# A minibinder against a DUF115 domain-containing protein

The target is a DUF115 domain-containing protein from unclassified Candidatus Poseidoniales.

Target sequence: MAGLIRRMVLRPTEVAILGAAVEADEVLRVLERPALLVAADGSAGVLSTLPDSTAERAWSRLACIVSDGDGGQGTIEAVKRGIPVFLHAHGDNFAEWASLLEIAAGSATPSPLVLTHQTPTTIPGMHNPGGFTDGDRAACVVRSMGVPNEAITMLGTRIDVVGRWSGVTDPDTKMQKLQWMDRVLRTLEINY

Starting binder: MSPEKFVEILVRYVRRMLKNSSGDDSYENIERFLRIVVGIFRLFGIDSFEEIVKKLLRLFRRR

Co-folded model of the target and the binder:
């Protein structure tokens, strides 16, 4: 955790948050700058669509994942690589985070898992960074580490479409959550 | 998944985290993680999982 925070703030560095609608060309453009990547939901999956050497550069810049555990192969690959995960805990995703724990335990470098929740109940030592979707939660996580708004770039964060890297979801429900995501990002004064 | 299987996974994860840490706060970080897991199971009323994780946590709180 301390290493992640130093990486984010010790050197003023752009943090690009990959949303569920992110495209490969957006990642390619960000890689031309000294930016760190943070992947929301299953968006780390976009990295496997890049040419192999470019994909490895992107993986080396991926500082953390923000997910509820159903982010698919991109999230699994990140855990295998030892990349920290901010894992949102809710009552019906226990099997998913147990699966990620098992993958981490079998990896060469076990991924640090930080459990988060969004209920009004306080669990001692657990982070509650805010957010309604993985995308706006990722922005909240990055802000909570001390990254200023002007250093945050939102990529593939859209309110008008369910992104390719979303988990399994009802489209109408997801579209409603995206409207709340817009409200959170406006409140944080983060452009996207 | 059974409570016993879940704790087996946790023990494996904890052992790996301890092996790959070189700082004095490694043990404290594992204790914090386990305390959060207990809290989650308590919050959602998953009593058998809560109890078995609490037994694991006792090994770290009294170190």

All structures and binding effects described here are computed predictions, not measurements.

## The target's 104–110 stretch and hydrophobic face

The first candidate changes the binder from R to N at position 16, D to E at 25 and R to E at 32. R16, in the first helix, hydrogen-bonds to the target backbone at A105, S107 and A108. In the second helix, D25 has no lasting contact and R32 only grazes target G125. Once these changes are made, the binder is predicted to bind more tightly, and this candidate becomes the incumbent. N16 bonds to the backbone of target A104, A105 and S107, while E25 and E32 add no contacts. A compact amide may suit this exposed backbone, though the lower net charge could also contribute.

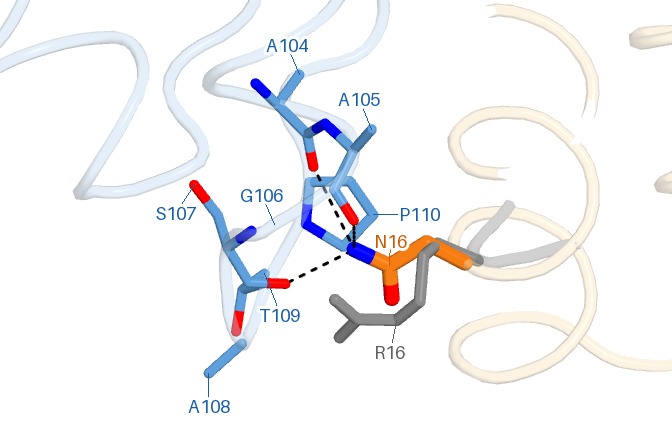
R to N at position 16 beside target A104 through P110, with the old side chain gray, the new one orange and target residues blue. Dashes in these pictures mark polar contacts in a single prediction; the discussion ignores those that don't recur across predictions.

The next candidate changes F to W at position 33 and F to I at 49, residues that rest on target L115 and F94 respectively. Predicted affinity declines sharply. No reliable bound arrangement emerges, so the cause is uncertain, but the larger indole may not fit against L115.

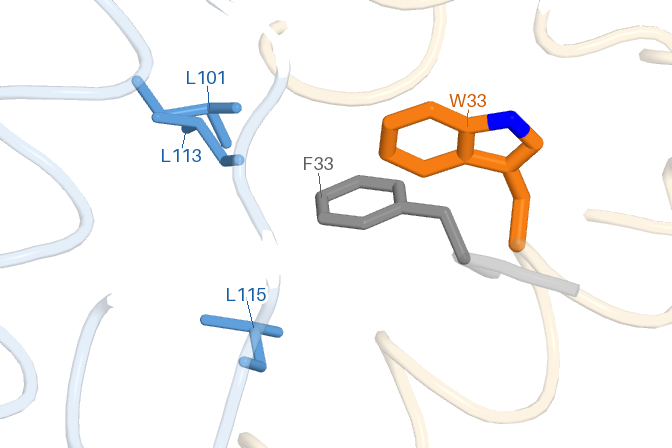
F to W at position 33, laid onto the incumbent's pose, with target L101, L113 and L115.

Three changes follow: I to F at position 9, R to M at 12 and V to L at 37. I9 lies against target L101 and E102, R12 forms a salt bridge with E102, and V37 brushes target W97 and L115. This candidate seems, in the model, to bind far less strongly than the incumbent. Its placement is unresolved; two enlarged side chains could crowd the interface just as a charge pair is removed.

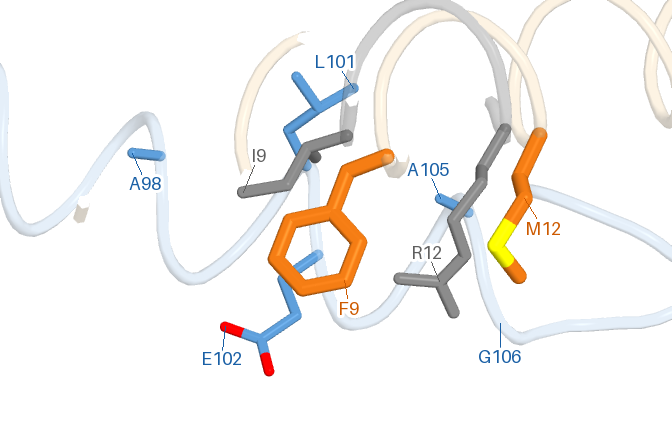
I to F at position 9 and R to M at 12, with target A98, L101, E102 and A105.

## Loop contacts and the first helix

Another candidate changes N to E at position 29 and F to E at 44. N29 has no regular partner, whereas F44 leans on target H90 and G91. With both in place, the binder is expected to hold the target more tightly, and it becomes the incumbent. E44 hydrogen-bonds to the backbone of G91, and E29 just reaches target M1. A carboxylate can accept a bond from a backbone NH, as a phenyl ring's carbons do not, which plausibly helps, although neither change is tested alone.

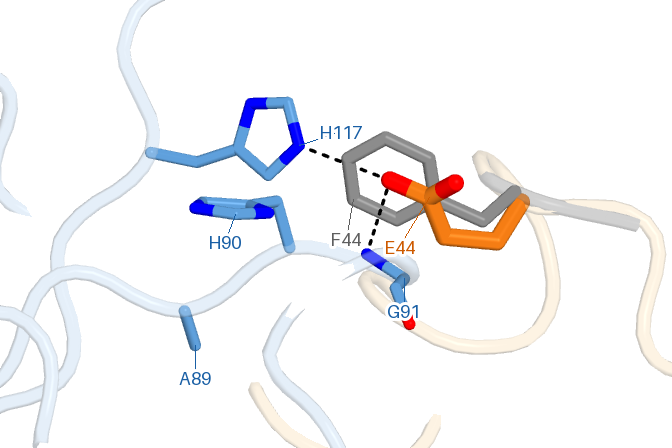
F to E at position 44, with target A89, H90, G91 and H117.

Next come N to H at position 20, E to L at 32 and F to Y at 41. N20 bonds to the backbone of target A108 and touches P110, E32 now rests on target G125, and F41 contacts target F94 and W97. Computed affinity falls steeply. H20 keeps the bond, but L32 leaves the target and Y41 loses W97. An added hydroxyl may be unwelcome in this aromatic cluster, though the blame cannot be apportioned.

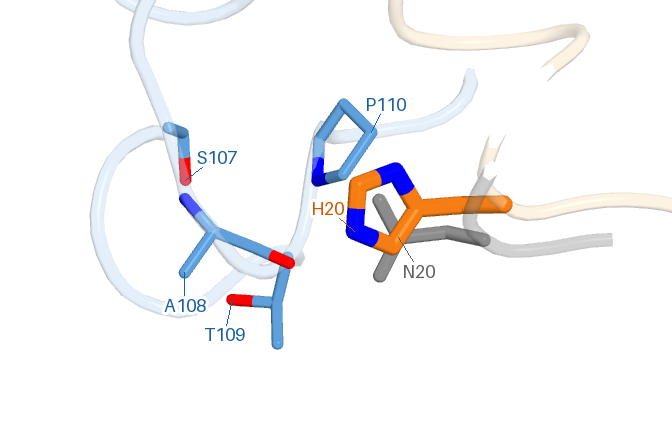
N to H at position 20, with target S107 through P110.

The following candidate changes I to R at position 9, beside target L101 and E102, and E to P at 44, the partner of target G91. It appears to bind far less strongly than the incumbent in the prediction, which yields no trustworthy complex. Arginine brings charge next to a leucine, while proline cannot replace the carboxylate and may distort the helix end.

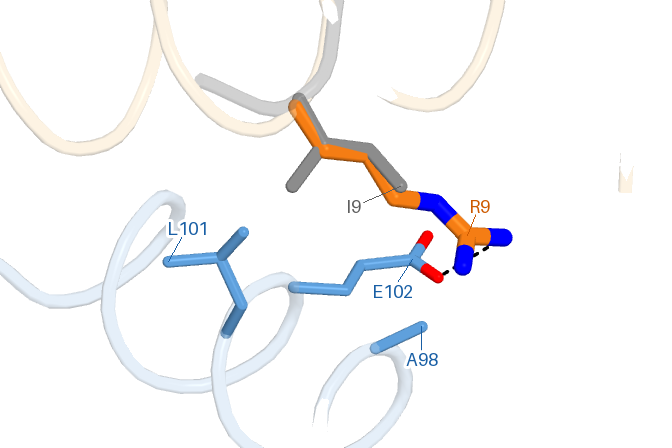
I to R at position 9, with target A98, L101 and E102.

Two residues without persistent target contacts change next: R to T at position 35 and I to M at 46, in a binder loop. After these changes, modelled binding is tighter, and both are carried forward. T35 remains clear of the target, but M46 settles against target F94. Methionine's longer, flexible chain probably extends the hydrophobic cover of that ring, although removing the arginine may also matter.

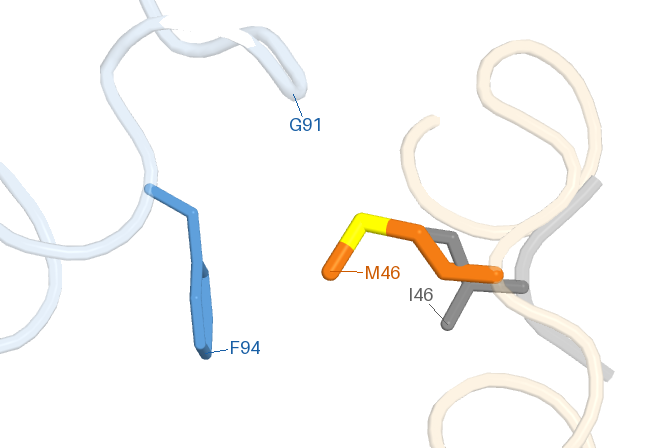
I to M at position 46, with target G91 and F94.

## Side-chain size around target L101 and L115

One candidate combines I to V at position 9, I to A at 40 and E to R at 51. I9 touches target L101 and E102, I40 now sits on target L115 and H117, and E51 makes no regular contact. Predicted affinity drops a long way. V9 keeps both partners and R51 gains none, while A40 merely grazes target M126. Lost packing at position 40 is the likeliest cause.

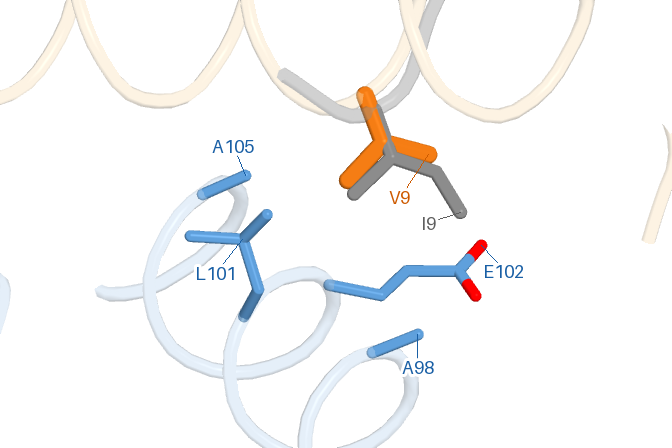
I to V at position 9, with target A98, L101, E102 and A105.

A related candidate repeats I to V at position 9 and I to A at 40, this time with F to L at 6. F6 spans target F94, W97, A98 and L101. The prediction suggests much weaker binding than the incumbent's. L6 retains only a light touch on L101, and A40 has no stable contact. Smaller side chains apparently leave this hydrophobic surface underfilled.

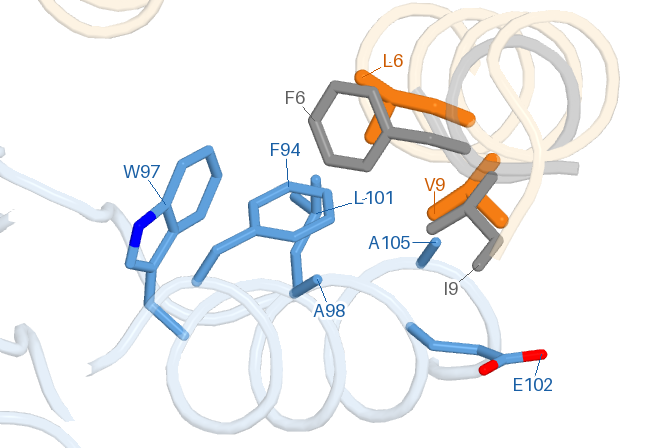
I to V at position 9 and F to L at 6, with target F94, W97, A98, L101, E102 and A105.

The next pair is I to Y at position 9, next to target L101 and E102, and E to I at 44, next to target H90 and G91. With these substitutions, the binder is predicted to bind far more loosely. Y9 hydrogen-bonds to E102 but leaves L101, and the salt bridge from binder R12 disappears. I44 touches G91 without bonding to it. One new polar contact seems poor compensation for these losses.

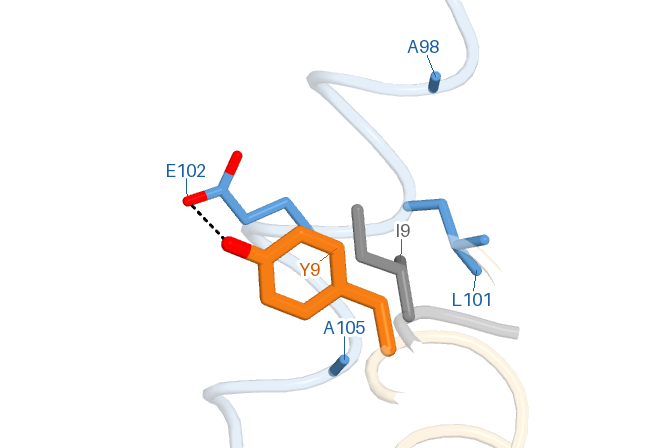
I to Y at position 9, with target A98, L101, E102 and A105.

A single change follows, I to G at position 36, where the isoleucine presses on target L115. Computed affinity improves, making this candidate the incumbent. G36 only skims target L115 and P124 through M126, and binder I40 loses L115 and H117. However, binder E29 gains a hydrogen bond to the backbone of target M1, and binder E32 gains one to target H127. Glycine usually destabilizes helices, but here removing bulk may let the second helix settle where its glutamates reach partners.

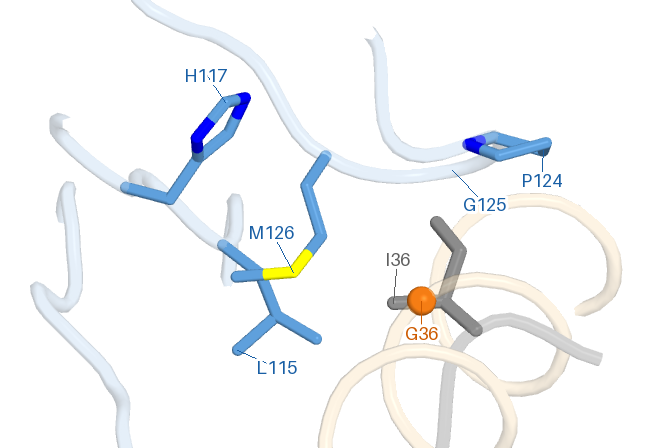
I to G at position 36, with target L115, H117, P124, G125 and M126.

## Polar and aromatic contacts across the interface

The next candidate changes R to F at position 12, the salt-bridge partner of target E102, and E to Q at 44, which bonds to target G91. It seems to have lower predicted affinity than the incumbent. F12 rests on target A105, Q44 touches G91 without the bond, and binder N16 loses two backbone bonds. The combined loss of polar contacts probably outweighs the added packing.

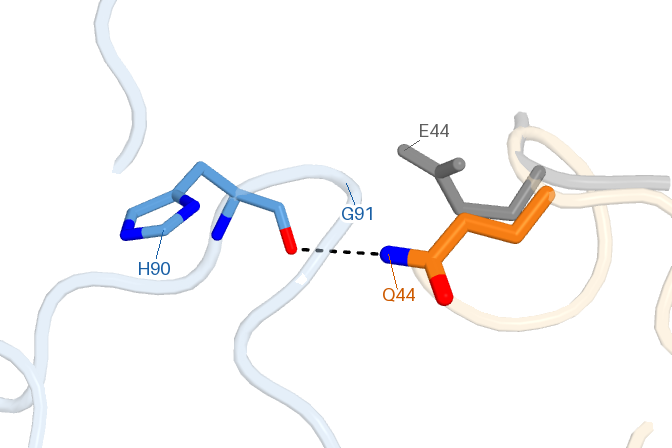
E to Q at position 44, with target H90 and G91.

Then come N to L at position 20, which contacts target A108 and P110, and V to A at 37, which lightly touches target W97 and L115. Once they are introduced, modelled binding loosens. L20 shifts to target T109, A37 only brushes L115, and binder F6 loses target W97 and A98. Disturbed hydrophobic packing may be responsible, but either change could cause it.

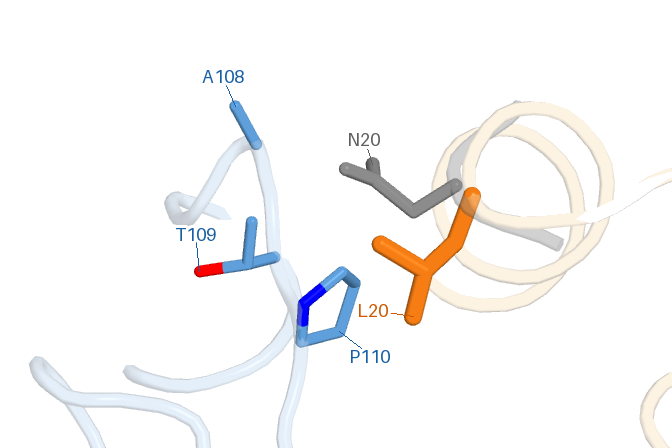
N to L at position 20, with target A108, T109 and P110.

Another candidate changes only F to H at position 49, in the third helix against target F94. Predicted affinity holds steady, and the incumbent stays. H49 keeps the contact, suggesting that a smaller, more polar ring suffices.

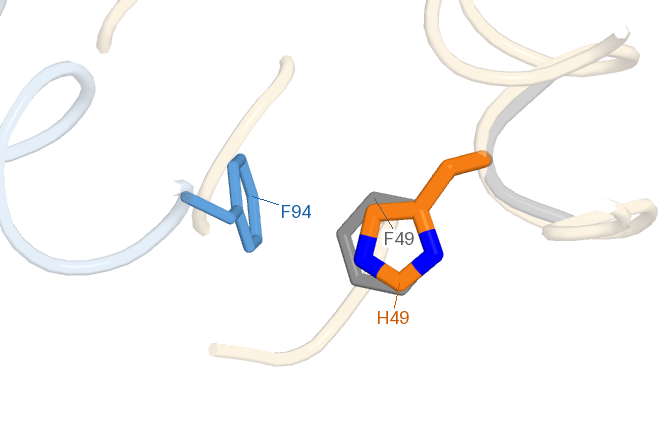
F to H at position 49, with target F94.

Position 20, bonded to target A108 and touching P110, next goes from N to V. This candidate appears in the model to bind about as strongly as the incumbent, and is not kept. V20 retains P110 but forms no hydrogen bond, and binder R12 loses its salt bridge. Both links may be dispensable, or offset by new packing from binder Y13 and L43.

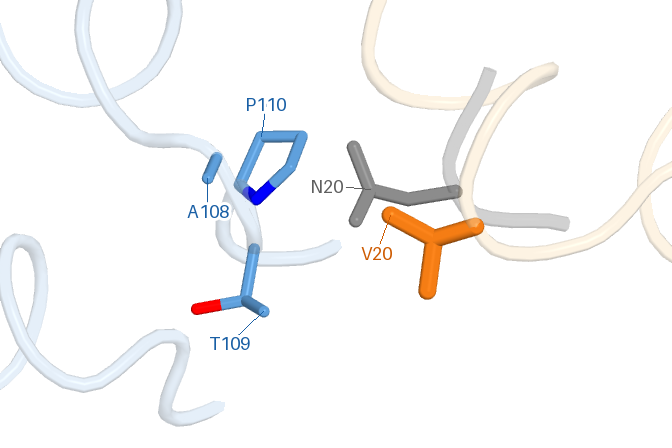
N to V at position 20, with target A108, T109 and P110.

A further candidate changes Y to D at position 13. Y13 lies against target L101, A104, A105 and L113 and hydrogen-bonds to the backbone of S111 and L113. With aspartate there, the binder is expected to bind far more loosely, and no dependable complex is found. A short, charged side chain presumably can neither fill this nonpolar site nor reach those backbone groups.

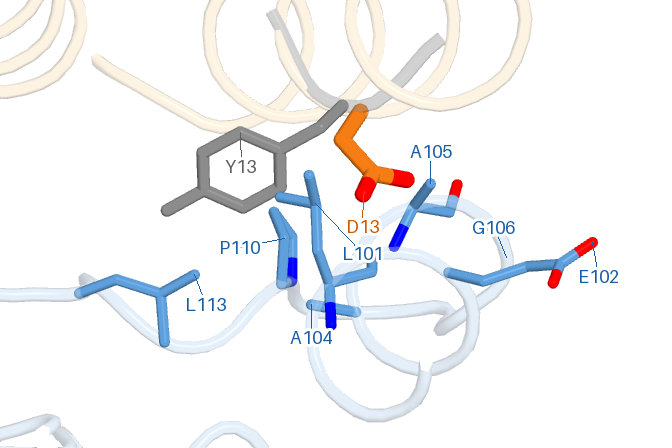
Y to D at position 13, laid onto the incumbent's pose, with target L101, A104, A105, P110 and L113.

## What the target asks of a binder

The best design carries N16, E25, E29, E32, T35, G36, E44 and M46. It has a confidently modelled interface and is predicted to bind far better than the start.

Final binder: MSPEKFVEILVRYVRNMLKNSSGDESYEEIEEFLTGVVGIFRLEGMDSFEEIVKKLLRLFRRR

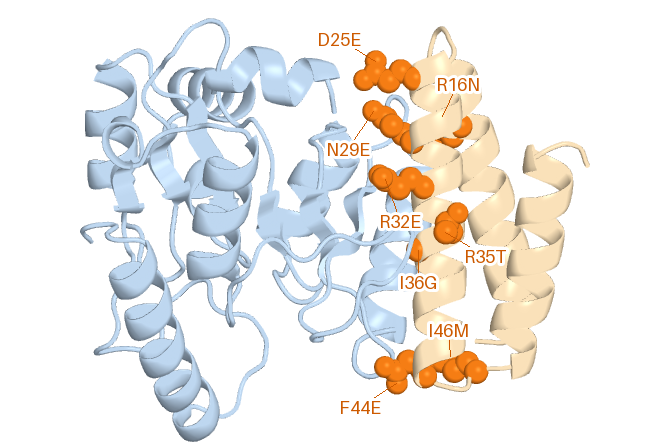
The final complex, with the target pale blue, the binder pale orange and side chains that differ from the start as orange spheres.

The predictions favor a hydrophobic center, with binder F6, I9, F33, I40, F41 and M46 covering target F94, W97, L101, L115 and their neighbors. Binder Y13 supplies both packing and backbone hydrogen bonds. Around this center they favor polar partners on the binder: N16 for the target's 104–107 backbone, E44 for target G91, and glutamates at 25, 29 and 32 for the target's N terminus and H127. Position 36 does better with glycine than isoleucine, while position 49 tolerates histidine and position 20 valine.

The clearest change to avoid is aspartate at binder position 13. The predictions also disfavor shrinking positions 6 or 40, enlarging 33, and replacing I9 or E44, although each of those was tried only alongside other changes.